The site on this DNA-3-methyladenine glycosylase II from Chloroflexota mixes acidic side chains with small nonpolar patches and exposed loop backbone. A binder has to cover the nonpolar surface while leaving the charged and polar groups either in water or paired with suitable partners.

Target sequence: MVILSQDTLNEGLQFLSAQDADLARVLDQHGPPKLRQQPQGFSTILKIIIGQQVSRSSADSTYRRLCDAIGPPDPANFLALDDDALRSVGFSRQKSRYGRELASALIEGRLDLDLLAGSDDDAVRTALTALPGIGAWSAEIYLLFALRRADAWPASDLGVIVGAQKVKNLDARPTRQELDAMAGPWRPWRGLATFILWHGYQVL

Starting nanobody (VHH): QVQLQESGGGLVQAGGSLRLSCAASGSIFSDDVVGWYRQAPGKQREFVAISQIKRTSYAGSVKGRFTISRDNAKNTVYLQMNSLEPEDTAVYYCNVYADDDLYWGQGTQVTVSA

In silico complex, binder last:
Amino acid sequence: MVILSQDTLNEGLQFLSAQDADLARVLDQHGPPKLRQQPQGFSTILKIIIGQQVSRSSADSTYRRLCDAIGPPDPANFLALDDDALRSVGFSRQKSRYGRELASALIEGRLDLDLLAGSDDDAVRTALTALPGIGAWSAEIYLLFALRRADAWPASDLGVIVGAQKVKNLDARPTRQELDAMAGPWRPWRGLATFILWHGYQVL
Amino acid sequence: QVQLQESGGGLVQAGGSLRLSCAASGSIFSDDVVGWYRQAPGKQREFVAISQIKRTSYAGSVKGRFTISRDNAKNTVYLQMNSLEPEDTAVYYCNVYADDDLYWGQGTQVTVSA
């Protein structure tokens, strides 16, 4: 388990540059990626739930309205909202259920996010995907942004797929299996490679 | 465990052609991903070509000159290289991605003289 930090960032960039000429070219021509970070905890997983299948702008608006209503969300203040209140801030019925199941799991001790922060990546994946509405993409995003795991790999992310197409100059978007094959040599730094692919998507 | 062995490399003049072969020790299924990569001395490993099922994709520098193909009956992957240039000089590696594992060949040297 490798954690992305200022202490490990140069090691990871040097490794990826040595392993992949296309990643090296992005870093040489456009500099290193900006590493986005989110706090570990309930609020970050809730943001991920809110953001499912909607634009970033829409997700940000919903989260902002929620914070206006209850302040910084925690499991207790979120569960105090009834269905009408959640609808009024922009939650769908499904996302309301998912958020409540998450909050209940945390309050009842069925999920311990502090314990997961010290666990390996597979333990985190298993625990998070056991929650209603949390799939593989959501678990990998939490691993990457909140837990800073260097080998997190959100392969189904559209920015990753289009980024790989642009960085490798492919005629078409790669399939999932083609993408996984190209990412194999990037281990254990596939999370850092993800930031490079997002960077390439933005600048190419 | 799949073992891969490349062949068909050698010395060729610019403008010439070579066909590389990559023989697998076991079955290559159509949904396995096959690929070709190359590495020139002192340079990073470079993507050349990749294929799954009927799909093929190429690095921009080789597009139109190189063709990846496979023969399922022989468990063999090919790279046809036409209009070769001195900058194509490298060790060429095949790989196969199957069952969440990536397998590499030993490499075959291609040298393109001016």
């Amino acid at each position: 388990m490798v954690i992305l930090s200022q202490d490990t960032l140069n090691e990871g960039l040097q490794f990826l540059s040595a392993q992949d000429a296309d990643l090296a070219r992005v870093l040489d021509q456009h500099g290193p990626p900006k590493l986005r970070q989110q706090p570990q905890g309930f609020s970050t997983i809730l943001k991920i739930i809110i953001g499912q299948q909607v634009s970033r702008s829409s997700a940000d608006s919903t989260y902002r309205r929620l914070c206006d209503a209850i302040g910084p969300p925690d499991p207790a203040n979120f569960l105090a909202l009834d269905d009408d209140a959640l609808r009024s801030v922009g939650f769908s019925r499904q996302k309301s259920r998912y958020g409540r199941e998450l909050a209940s799991a945390l309050i009842e001790g069925r999920l311990d996010l502090d314990l997961l922060a010290g666990s390996d990546d597979d333990a985190v994946r298993t625990a998070l995907t056991a929650l209603p509405g949390i799939g593989a993409w959501s678990a990998e995003i939490y691993l990457l942004f909140a837990l800073r795991r260097a080998d997190a790999w959100p392969a189904s992310d559209l920015g990753v797929i289009v980024g790989a197409q642009k960085v490798k100059n492919l005629d078409a978007r790669p399939t999932r299996q083609e993408l996984d094959a190209m990412a194999g040599p990037w281990r254990p730094w596939r999370g850092l490679a993800t930031f490079i692919l997002w960077h390439g998507y933005q600048v190419l | 465990q799949v073992q891969l062995q490349e062949s068909g490399g050698g010395l060729v003049q610019a403008g010439g052609s070579l066909r590389l072969s990559c023989a697998a020790s076991g079955s290559i299924f159509s949904d396995d991903v096959v690929g070709w990569y190359r590495q020139a001395p002192g340079k990073q490993r470079e993507f050349v070509a990749i294929s799954q099922i009927k799909r093929t994709s190429y690095a921009g520098s080789v597009k139109g000159r190189f063709t990846i193909s496979r023969d399922n009956a022989k468990n063999t992957v090919y790279l046809q290289m036409n209009s070769l240039e001195p900058e194509d000089t490298a060790v060429y590696y095949c790989n196969v991605y199957a069952d969440d594992d990536l397998y590499w060949g030993q490499g075959t040297q291609v040298t393109v003289s001016a």

Residues are numbered sequentially along each chain, not by an antibody scheme. All structures and effects on binding here were computed by a structure prediction model, so they are plausible estimates and not measurements.

In the starting model, binder V33, I50, Y97 and L102 lay along the target helix from Q177 to P185. Binder Q52 and R55 reached target E178 and the preceding loop, which binder F47 and K63 also touched. Binder Q44 and R45 met a separate target segment, S17 to A21.

## Trial 1: L102V

The CDR3 substitution L102V gave a large predicted loss against the starting design. Leucine had rested on target G184 and P185, whereas the shorter valine reached only G184. Elsewhere, binder Q52 shifted its packing from target E178 to Q177, and binder Q44 picked up target A24. Lost cover over the proline may have mattered in this particular pose.

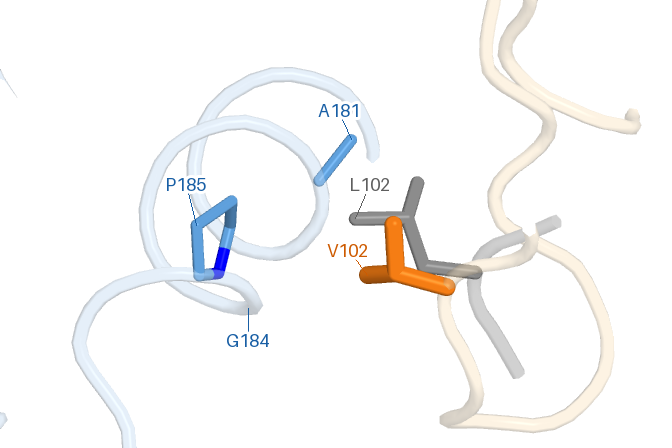
Binder L102V near target A181, G184 and P185, with the old side chain in gray, the new one in orange and target residues in blue. Only one of the repeated predictions is pictured each time, with dashes for its possible hydrogen bonds; a bond that most other predictions lack is treated as absent in the text.

## Trial 2: Q52S

With Q52S in CDR2, predicted affinity decreased sharply. Glutamine had hydrogen-bonded to target T175 and lain against E178. Serine is probably too short to do the same, although the variant could not be placed reliably enough to check.

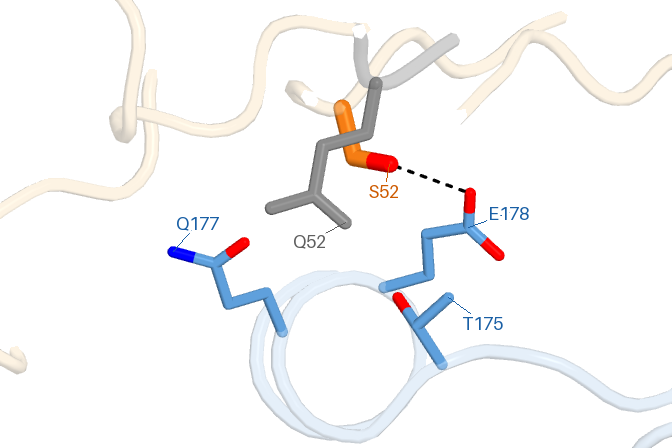
Binder Q52S beside target T175, Q177 and E178.

## Trial 3: Y97I

Y97I in CDR3 made a much poorer predicted binder. The tyrosine had covered target D180 and A181, and its replacement left the binding arrangement uncertain. A compact, branched side chain may be a poor substitute for a broad ring on this helix surface.

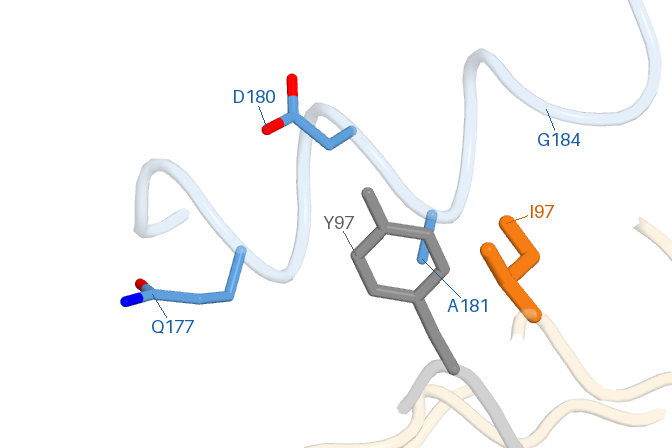
Binder Y97I with target Q177, D180, A181 and G184.

## Trial 4: Y97S and L102Q

Together, Y97S and L102Q were predicted to be strongly deleterious. The original side chains had covered target D180, A181, G184 and P185, and no dependable complex emerged without them. Polar replacements plausibly offered too little nonpolar surface, but their separate effects were unresolved.

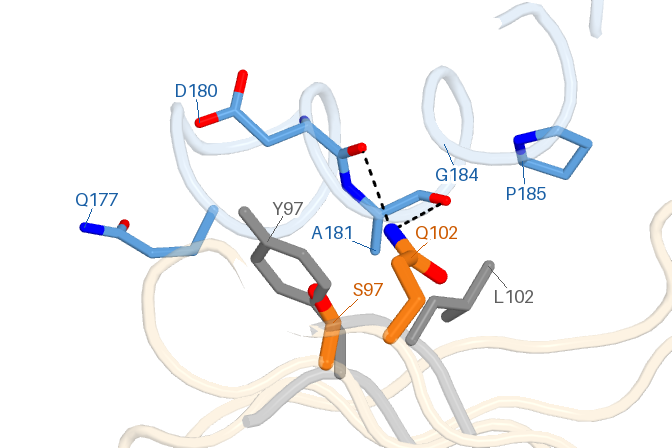
Binder Y97S and L102Q along target Q177, D180, A181, G184 and P185.

## Trial 5: I50M and L102E

Pairing I50M with L102E produced a large predicted loss. Binder I50 had leaned on target E178, and binder L102 on target G184 and P185, but the new contacts were uncertain. A carboxylate near an acidic helix could be unfavorable, as could the flexibility of methionine.

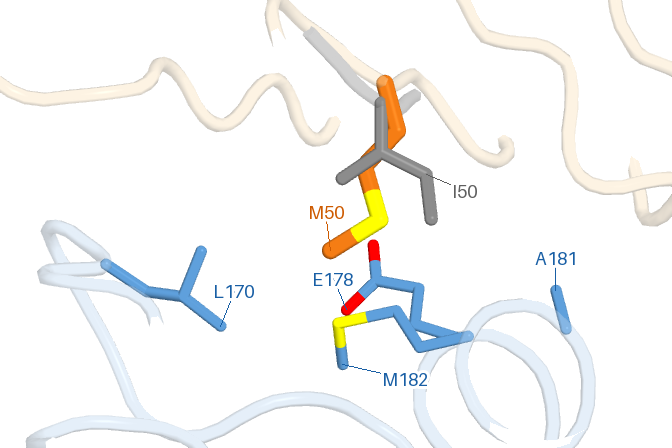
Binder I50M among target L170, E178, A181 and M182.

## Trial 6: Y97F

Y97F was a poorer predicted binder than the starting design. Phenylalanine still lay against target D180 and A181, so the contacts did not explain the loss. It cost less than isoleucine had, suggesting that the ring supplied useful packing and that the hydroxyl added something further.

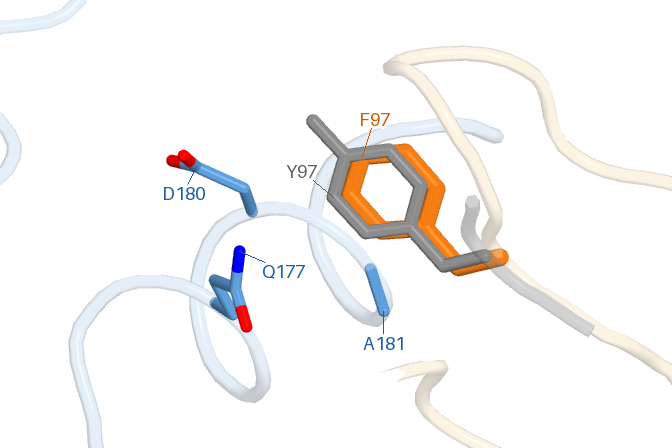
Binder Y97F next to target Q177, D180 and A181.

## Trial 7: I50V and S51Q

The neighboring CDR2 substitutions I50V and S51Q greatly decreased predicted affinity. Binder I50 had sat against target E178, which binder S51 only grazed. The variant had no well-defined placement, leaving reduced packing at 50 and crowding at 51 as possible causes.

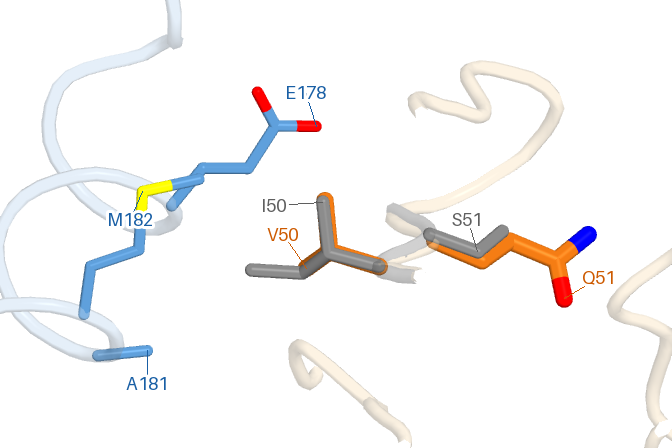
Binder I50V and S51Q near target E178, A181 and M182.

## Trial 8: S51E and Q52K

S51E with Q52K was predicted to be highly deleterious. The pair removed the glutamine that had hydrogen-bonded to target T175 and introduced an acid near target E178. Lysine might in principle pair with that glutamate, but the model gave no trustworthy geometry to support this.

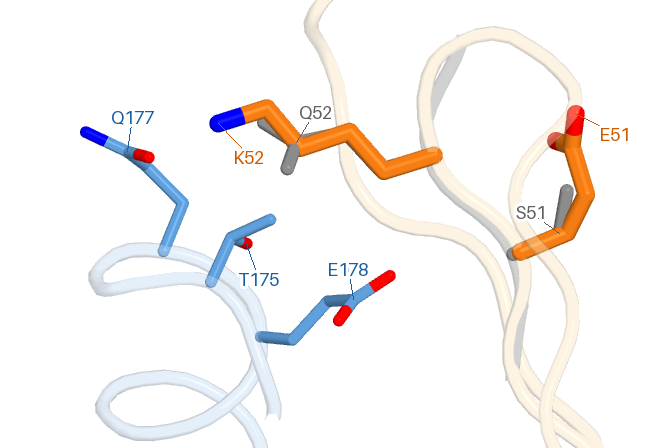
Binder S51E and Q52K laid onto the earlier design's pose, with target T175, Q177 and E178.

## Trial 9: S51D and Y97L

Combining S51D and Y97L gave a far poorer predicted binder, and its position on the target was unresolved. Aspartate may have been repelled by target E178, while leucine lacked the flat ring that had covered target D180 and A181. Either could have accounted for the result.

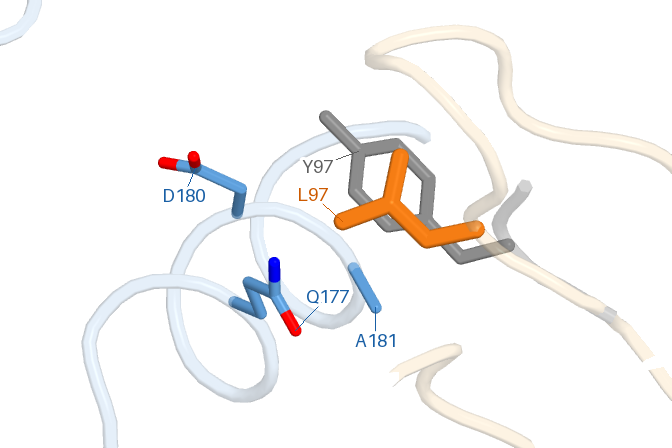
Binder Y97L beside target Q177, D180 and A181.

## Trial 10: V33I and Y97V

V33I in CDR1, together with Y97V, brought a large predicted loss. Binder V33 had fitted against target Q177, E178 and A181, sharing A181 with binder Y97. No reliable new contacts could be read. The outcome resembled earlier removals of the ring and therefore said little about isoleucine at 33.

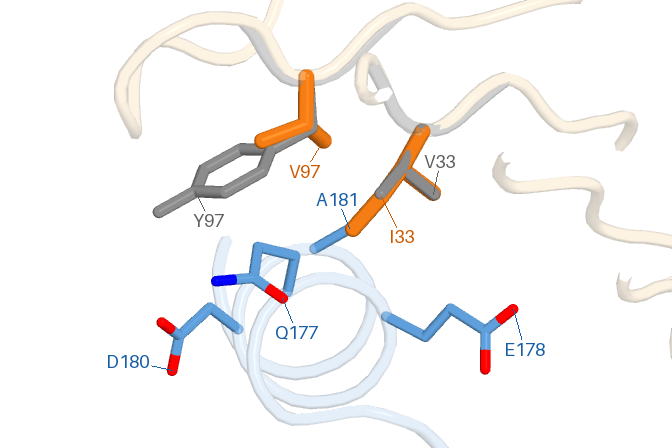
Binder V33I and Y97V superimposed on the earlier design's pose, with target Q177, E178, D180 and A181.

## Trial 11: S51N and L102R

With S51N and L102R, predicted affinity decreased steeply. The serine had made only marginal contact, while the leucine had covered target G184 and P185, which offer no charged partner for arginine. That mismatch was only a possible cause, since the model did not settle on a complex.

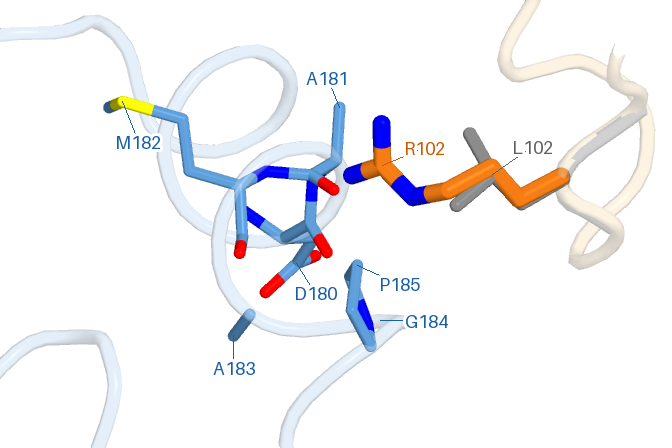
Binder L102R laid onto the earlier design's pose, along target D180 through P185.

## Trial 12: S57L

S57L in CDR2 made a better predicted binder and was carried forward as the best design so far. Serine had only brushed target L170, whereas leucine nestled among target L170, A172, P174 and E178. It probably filled a largely nonpolar recess between loop and helix.

Binder F47 also gained contact with target M182, and the backbone of binder Y58 formed hydrogen bonds with target D171. These gains apparently outweighed the loss of binder Q52's bond to target T175 and of the packing of binder V33 and Q52 against target E178.

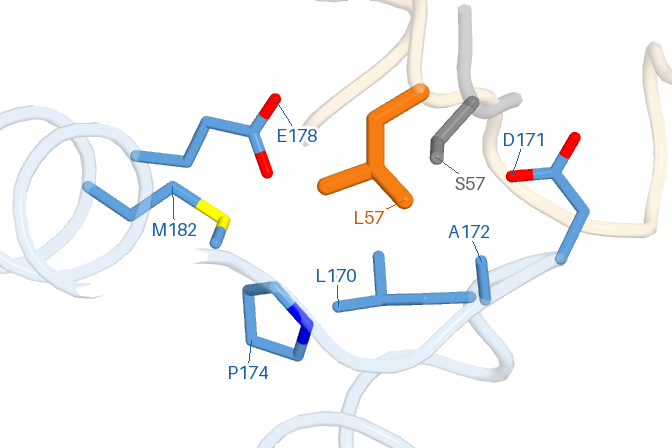
Binder S57L among target L170, D171, A172, P174, E178 and M182.

## Trial 13: Y97F and L102W

Adding Y97F and L102W to the S57L design was predicted to be deleterious. Phenylalanine stayed on target D180 and A181. Tryptophan touched target G184 and hydrogen-bonded to the A181 backbone, but left P185 uncovered. Because Y97F alone had already caused a loss, the effect of tryptophan remained unclear.

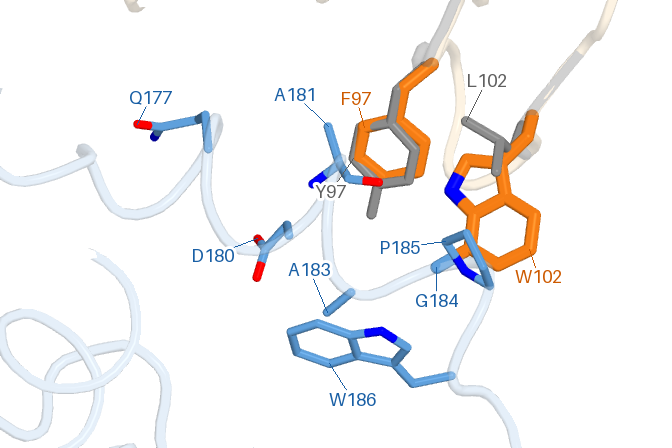
Binder Y97F and L102W with target residues including D180, A181, G184 and P185.

## Trial 14: V33Y and R55L

V33Y plus R55L gave a large predicted loss relative to the best design so far. Binder R55 had formed a salt bridge with target E178, hydrogen-bonded to the R173 backbone and rested on T175. Leucine cannot supply those polar interactions, and tyrosine may have been too bulky where valine had met target Q177 and A181. The modelled complex was too uncertain to distinguish these explanations.

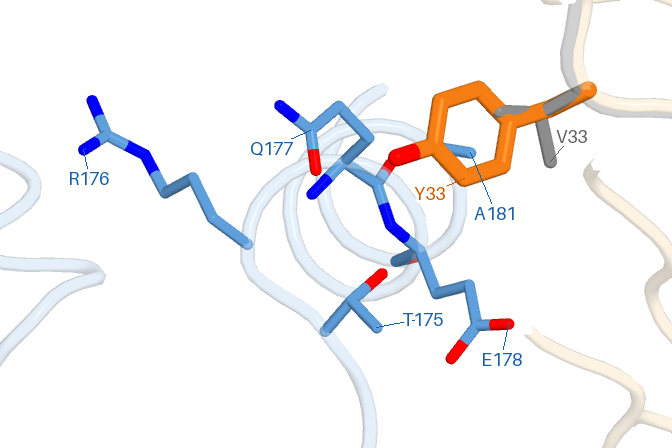
Binder V33Y overlaid on the earlier design's pose, near target T175 through E178 and A181.

## Trial 15: R55G

R55G alone markedly decreased predicted affinity. Glycine gave up the salt bridge and the contacts with target R173 and T175, keeping only a glancing touch on E178. Binder Q52 gained hydrogen bonds to target T175 and E178, but these did not compensate. Arginine's charge and reach therefore appeared important for linking the loop to the acidic helix.

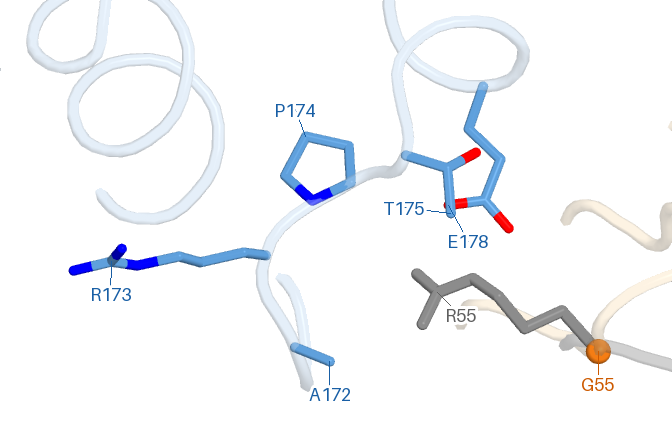
Binder R55G beside target A172, R173, P174, T175 and E178.

## Trial 16: A98K and L102V

The CDR3 pair A98K and L102V was predicted to be beneficial, and both joined S57L in the best design so far. Neither alanine nor lysine at 98 made lasting contact with the target. Valine retained target G184 and P185, and binder W104 gained contact with P185.

In trial 1, the same valine had lost the proline and fared much worse, so its effect seemed to depend on K98, L57 or both. Lysine may have shifted CDR3 or complemented the site's negative charge from a distance, but no variant isolated it.

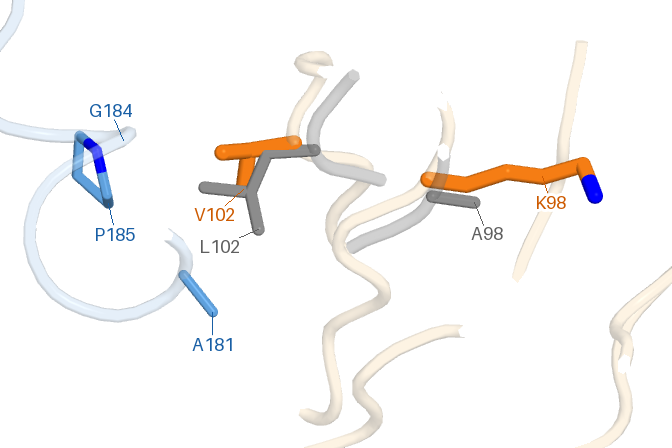
Binder A98K and L102V with target A181, G184 and P185.

## Trial 17: L57N and Y97M

L57N with Y97M made a much poorer predicted binder than the best design so far. Asparagine exchanged leucine's packing for hydrogen bonds to target E178 and the A172 backbone, while methionine kept contact with target D180 and A181. Binder Y58 lost packing and a hydrogen bond at target D171, and binder V102 lost target G184. The new polar bonds may not have repaid the lost nonpolar burial, though removing the ring at 97 could also have been responsible.

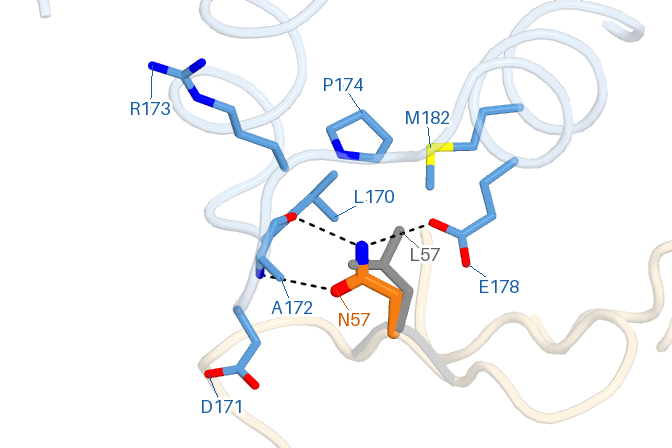
Binder L57N among target L170 through P174, E178 and M182.

## The final design and the target's preferences

The overall best design came from trial 16. It carried S57L, A98K and L102V and was a far better predicted binder than the start.

Final sequence: QVQLQESGGGLVQAGGSLRLSCAASGSIFSDDVVGWYRQAPGKQREFVAISQIKRTLYAGSVKGRFTISRDNAKNTVYLQMNSLEPEDTAVYYCNVYKDDDVYWGQGTQVTVSA

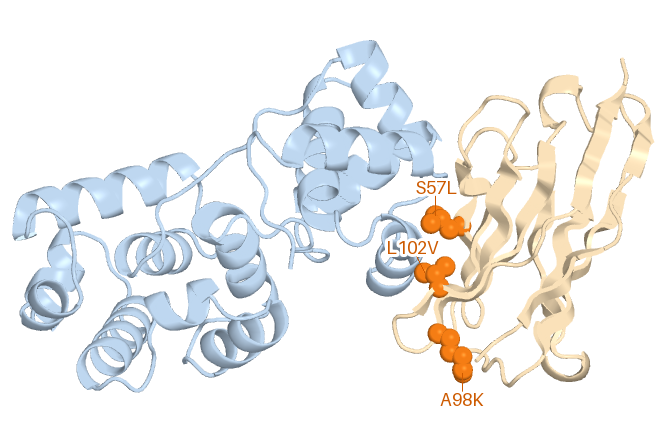
The whole final complex, with the target in pale blue, the binder in pale orange and side chains that differ from the start as orange spheres.

The predictions favored a nonpolar side chain, leucine, at binder position 57 against target L170, A172 and P174, next to arginine at binder 55 for target E178 and the R173 backbone. At binder 97, over target D180 and A181, they favored tyrosine: phenylalanine was poorer, and every variant without a ring there was far poorer. Glutamine was preferred to serine at binder 52, at least in the starting design.

Target G184 and P185 suited an aliphatic residue at binder 102, with valine favored only alongside L57 and K98. The final model also used binder V33, F47, I50 and W104 for packing, binder Q44 and R45 at the target's S17 to A21 segment, and binder Y58, G60 and K63 at target N169 and D171, although none of these was varied alone.

The predictions argued against removing the binder's arginine at 55 or its ring at 97. More tentatively, because the evidence came from paired substitutions, they disfavored polar or charged residues at 102, asparagine at 57, replacement of I50, and larger side chains at 33 and 51.